Interviewer: The target is a DUF7674 domain-containing protein from Candidatus Paracaedibacteraceae, possibly one domain of it: MSRFDFSKYCNDKLFATFPKLFKDDRYKKIIHETLGDPELTAHTIYEDVFFDYVFSLISEDSLKNKAEIKKAFELIEELANHEDIETRCVVDVSFIEPLLAKLKPTRDIEKYLGSKSLEMAREIGASMFGFNPITWEKEED

The starting binder is an antibody Fv, with heavy (HC) and light (LC) chains each numbered sequentially: VH: EVQLQQSGVELVRAGSSVKMSCKASGYNFTYFYMNWVKQRPGQGLEWIGYNYAAYGETAYNEKFKGKTTLTVDKSSSTAYMQLRSLTSEDSAVYFCARRYYVEPLRHFDYWGQGTTLTVSS VL: DIQMTQIPSSLSASLGDRVSISCRASQDIDEFINWYQQKPDGTIKLLIYFADVLQSGVPSRFSGSGSGTDYSLTISNLEQEDIATYFCQQGDSYPLTFGGGTKLEIK

How does it sit?

Designer: Over a mostly helical surface. HC CDR3 lies across target Lys8, Asn11, Asp12, Phe15, Ala16, Phe22, His32 and Leu35. HC CDR1 meets the target loop at Gly36 and Pro38, and CDR2 reaches Asp5 and Lys8. The LC gathers around target Pro19, Phe22 and Lys23. However plausible, every structure and binding effect here is computed, not measured.

Interviewer: Is isoleucine in place of HC Pro104 deleterious to binding?

Designer: No, it is predicted to be highly advantageous, and becomes the incumbent, the best design so far. The CDR3 proline rests on target Phe15 and Ala16. Isoleucine keeps Phe15 and trades Ala16 for Pro19 and Phe22, probably covering this hydrophobic patch more fully.

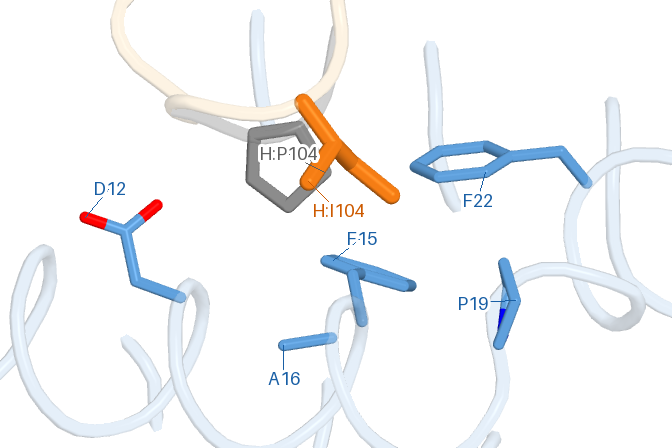
Isoleucine (orange) in place of HC Pro104 (gray), with target Asp12, Phe15, Ala16, Pro19 and Phe22 (blue). The close-ups each come from a single predicted structure, whose polar contacts are dashed; some don't hold up in repeat predictions, and the text doesn't count them.

Interviewer: Would glutamine in place of LC Glu31 be worth keeping?

Designer: Not especially; predicted binding barely changes, so the incumbent stays. This CDR1 glutamate's salt bridges to target Lys20 and Lys23 give way to a hydrogen bond with Lys23, and HC Ile104 loses target Pro19. The charge seems dispensable.

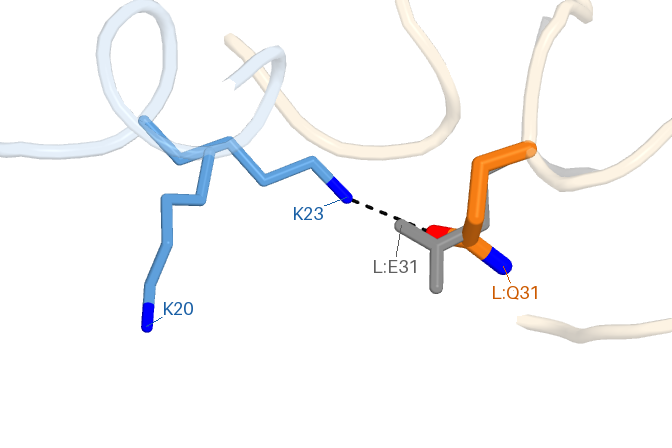
Glutamine in place of LC Glu31, near target Lys20 and Lys23.

Interviewer: True or false: with phenylalanine in place of LC Tyr49, the candidate binds less tightly than the incumbent.

Designer: True in the predictions, so tyrosine stays. Both rings lean on target His32 from this framework position, but only tyrosine has a hydroxyl to hydrogen-bond with it. Losing that bond is the likely cost.

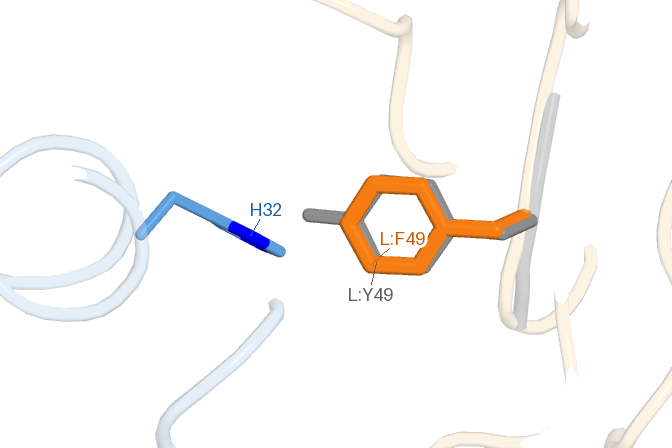
Phenylalanine in place of LC Tyr49, beside target His32.

Interviewer: Does histidine in place of HC Ile104 harm binding?

Designer: Yes, severely in the model, and isoleucine remains. Histidine touches only target Ala16, leaving Phe15, Pro19 and Phe22. A polar ring is presumably a poor match for that greasy surface.

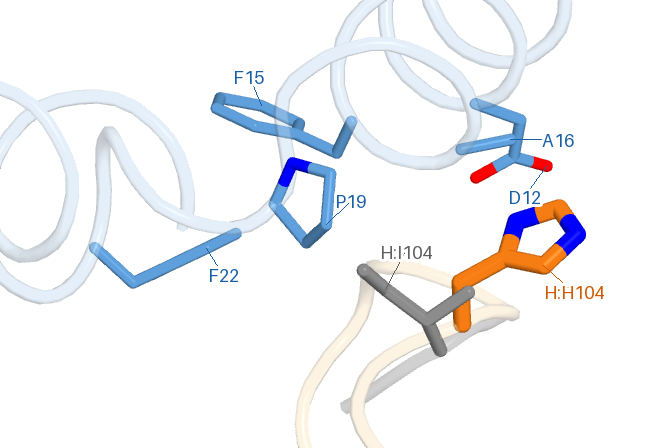
Histidine in place of HC Ile104, with target Asp12, Phe15, Ala16, Pro19 and Phe22.

Interviewer: Would glutamate in place of HC Tyr55, together with arginine in place of LC Tyr49, be worth adopting?

Designer: No, predicted binding falls sharply, and both are dropped. The HC tyrosine lies against target Asp5 and Lys8, while the LC one bonds to His32. The candidate cannot be placed reliably on the target, so its contacts are unknown. Losing two interface rings may be costly, but neither swap can be blamed individually.

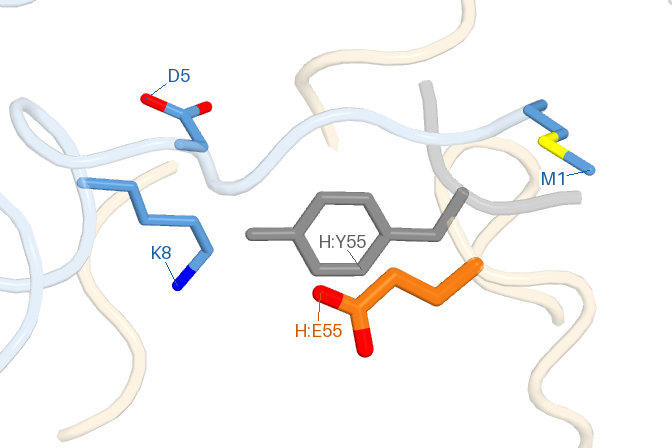
Glutamate in place of HC Tyr55, one of the two swaps, with target Met1, Asp5 and Lys8.

Interviewer: True or false: isoleucine in place of HC Val102 loosens binding.

Designer: False; it is expected to bind more tightly, and becomes the incumbent. Valine nestles against target Phe15 and Leu35. Isoleucine keeps both and reaches Asn11, so its extra carbon probably fills spare room under CDR3.

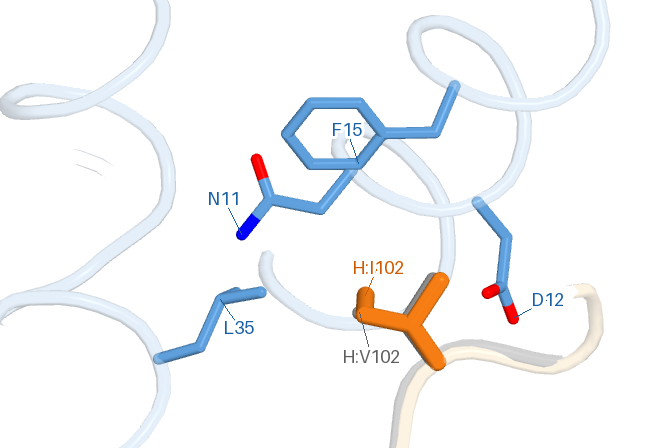
Isoleucine in place of HC Val102, among target Asn11, Asp12, Phe15 and Leu35.

Interviewer: Is histidine in place of HC Tyr55 deleterious?

Designer: No, the model finds it advantageous, and it joins the incumbent. Both residues hydrogen-bond to target Asp5 and lie against Asp5 and Lys8, so the contacts don't explain the gain. The smaller polar ring may simply fit better.

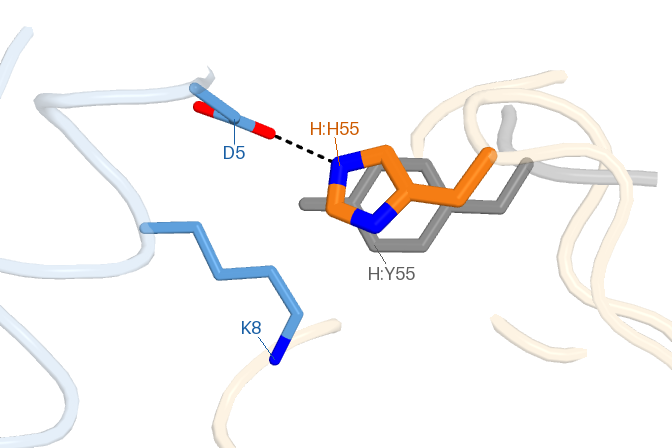
Histidine in place of HC Tyr55, beside target Asp5 and Lys8.

Interviewer: Would asparagine in place of LC Glu31 be worth keeping?

Designer: Not especially; computed binding holds steady, and glutamate stays. The salt bridge to target Lys23 dwindles to a graze, and HC Ile104 again loses target Pro19. As with glutamine, the bridge seems to add little, perhaps because LC Asp52 also pairs with that lysine.

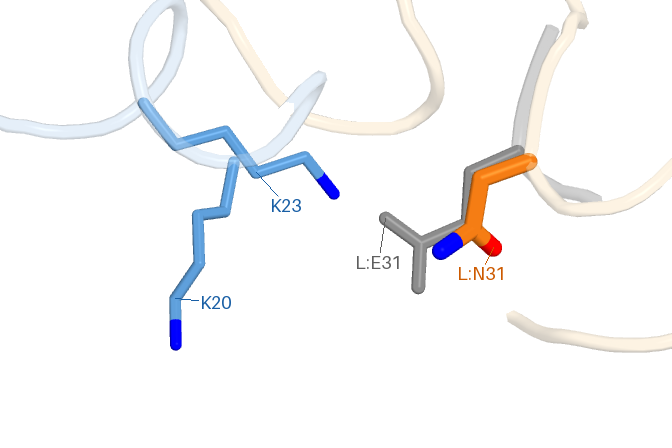
Asparagine in place of LC Glu31, near target Lys20 and Lys23.

Interviewer: True or false: glutamine in place of HC Phe32 weakens binding.

Designer: True, as modelled, so it is set aside. The CDR1 phenylalanine covers target Gly36, whereas glutamine only brushes Leu35 and Gly36. HC Asn28 also loses target Pro38, though HC Tyr33 gains a hydrogen bond to target Lys8. Glycine leaves backbone exposed, which probably suits a flat ring.

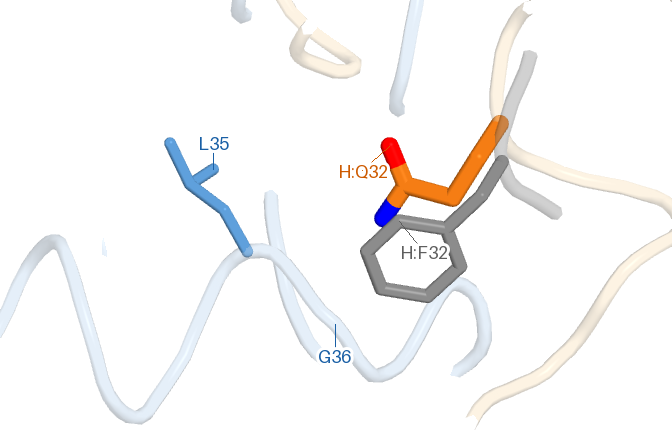
Glutamine in place of HC Phe32, near target Leu35 and Gly36.

Interviewer: Is serine in place of HC Tyr52 deleterious?

Designer: Yes, the predicted loss is large, and tyrosine stays. Its ring lies against target Lys8, while serine makes no lasting contact. HC His55 also loses its packing on target Asp5 and Lys8, and HC Tyr101 its backbone hydrogen bond to Lys8. A new bond from HC Tyr33 to that lysine doesn't compensate. Tyr52 appears to brace the whole cluster.

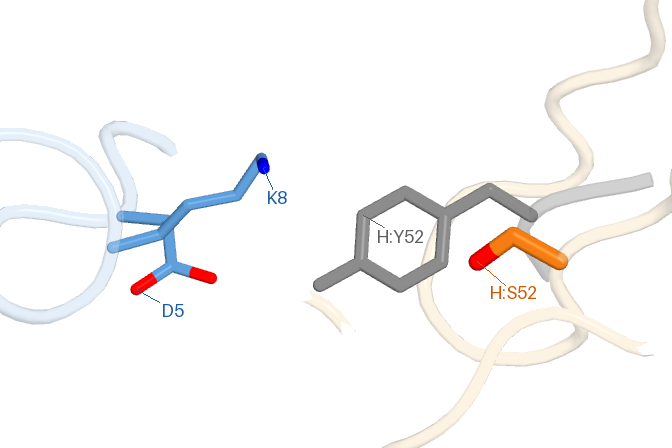
Serine in place of HC Tyr52, with target Asp5 and Lys8.

Interviewer: Would serine in place of HC Tyr33 be worth adopting?

Designer: No, modelled binding declines, so the incumbent stands. Tyrosine only skims target Lys8, and serine holds no stable contact. Yet HC Ile102 loses target Phe15 and HC Ile104 loses Pro19, suggesting that the ring helps position CDR3.

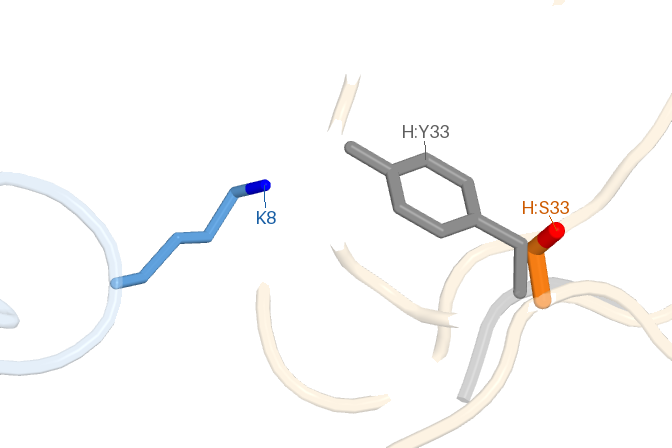
Serine in place of HC Tyr33, near target Lys8.

Interviewer: True or false: serine in place of HC Glu103, plus glutamate in place of LC Ala51, loosens binding.

Designer: False; predicted binding is roughly equal, and neither is carried forward. Serine preserves the backbone hydrogen bond to target Asp12 and adds bonds to Lys8 and Asp12. The CDR2 glutamate forms a salt bridge with target Lys23, which alanine hardly reaches. Shedding water from these polar groups may cancel the gains, or the swaps may offset each other.

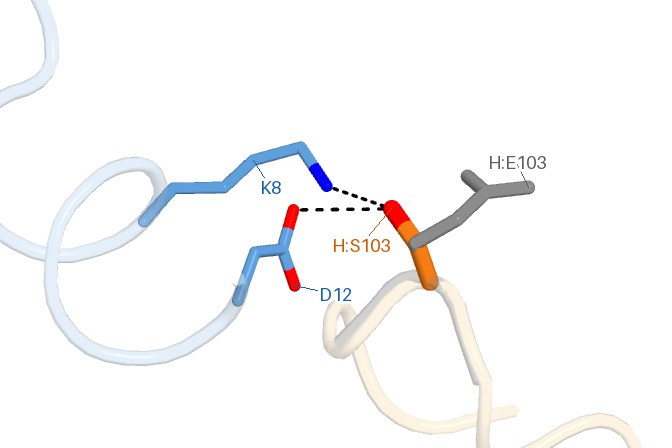
Serine in place of HC Glu103, one of the two swaps, with target Lys8 and Asp12.

Interviewer: Is leucine in place of HC Ile104, with tryptophan in place of LC Phe32, deleterious?

Designer: No, the pair is predicted to be advantageous, and both enter the incumbent. Leucine gives up target Phe15, Pro19 and Phe22 for Ala16. Tryptophan settles on Pro19 and Phe22, where the incumbent's phenylalanine has no consistent contact. Histidine also retreats to Ala16, but here the residue stays nonpolar and a larger ring covers part of the vacated patch. That may be the difference, though neither swap is tested alone.

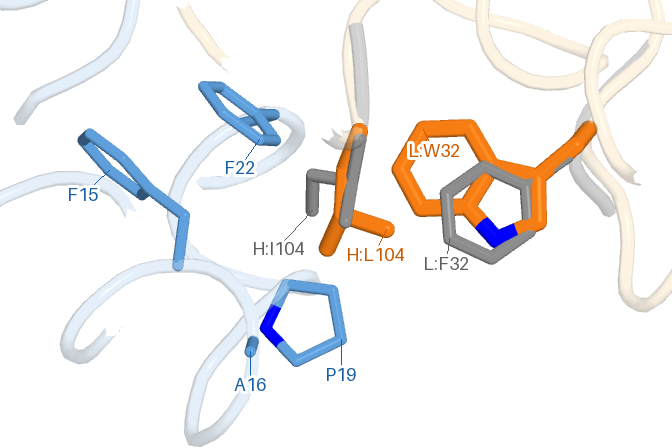
Leucine in place of HC Ile104 and tryptophan in place of LC Phe32, with target Phe15, Ala16, Pro19 and Phe22.

Interviewer: Would leucine in place of HC Tyr100 be worth keeping?

Designer: Not especially; expected binding hardly moves, so tyrosine remains. Leucine keeps target Leu35 but loses His32, while LC Val53 picks up target Lys28. The ring seems replaceable here.

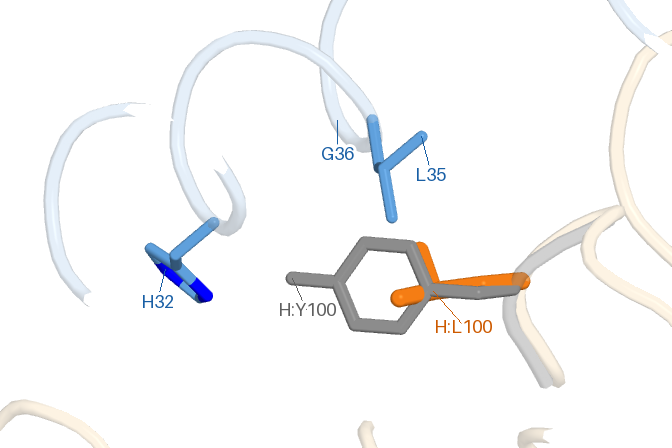
Leucine in place of HC Tyr100, with target His32, Leu35 and Gly36.

Interviewer: Which design is best overall?

Designer: The one carrying HC His55, Ile102 and Leu104 with LC Trp32. It has a confidently modelled interface and is predicted to bind far better than the start: VH: EVQLQQSGVELVRAGSSVKMSCKASGYNFTYFYMNWVKQRPGQGLEWIGYNYAAHGETAYNEKFKGKTTLTVDKSSSTAYMQLRSLTSEDSAVYFCARRYYIELLRHFDYWGQGTTLTVSS VL: DIQMTQIPSSLSASLGDRVSISCRASQDIDEWINWYQQKPDGTIKLLIYFADVLQSGVPSRFSGSGSGTDYSLTISNLEQEDIATYFCQQGDSYPLTFGGGTKLEIK

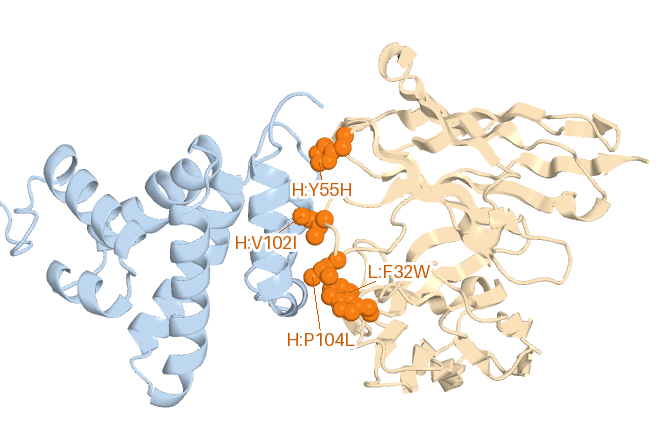
The final complex, with the target pale blue, the binder pale orange and side chains that differ from the start as orange spheres.

Interviewer: What does this target want from a binder?

Designer: The predictions favor nonpolar cover for target Phe15, Ala16, Pro19, Phe22 and Leu35: isoleucine at HC 102, and at HC 104 either isoleucine or leucine partnered with LC Trp32. They favor rings around target Asp5 and Lys8, with tyrosine at HC 33 and 52 and histidine at HC 55. HC Phe32 suits target Gly36, and LC Tyr49 offers target His32 a hydroxyl.

LC 31 and HC 100 look tolerant, and extra polar bonds bring no evident gain. The predictions argue against histidine at HC 104, serine at HC 33 or 52, glutamine at HC 32, phenylalanine at LC 49, and combining HC Glu55 with LC Arg49.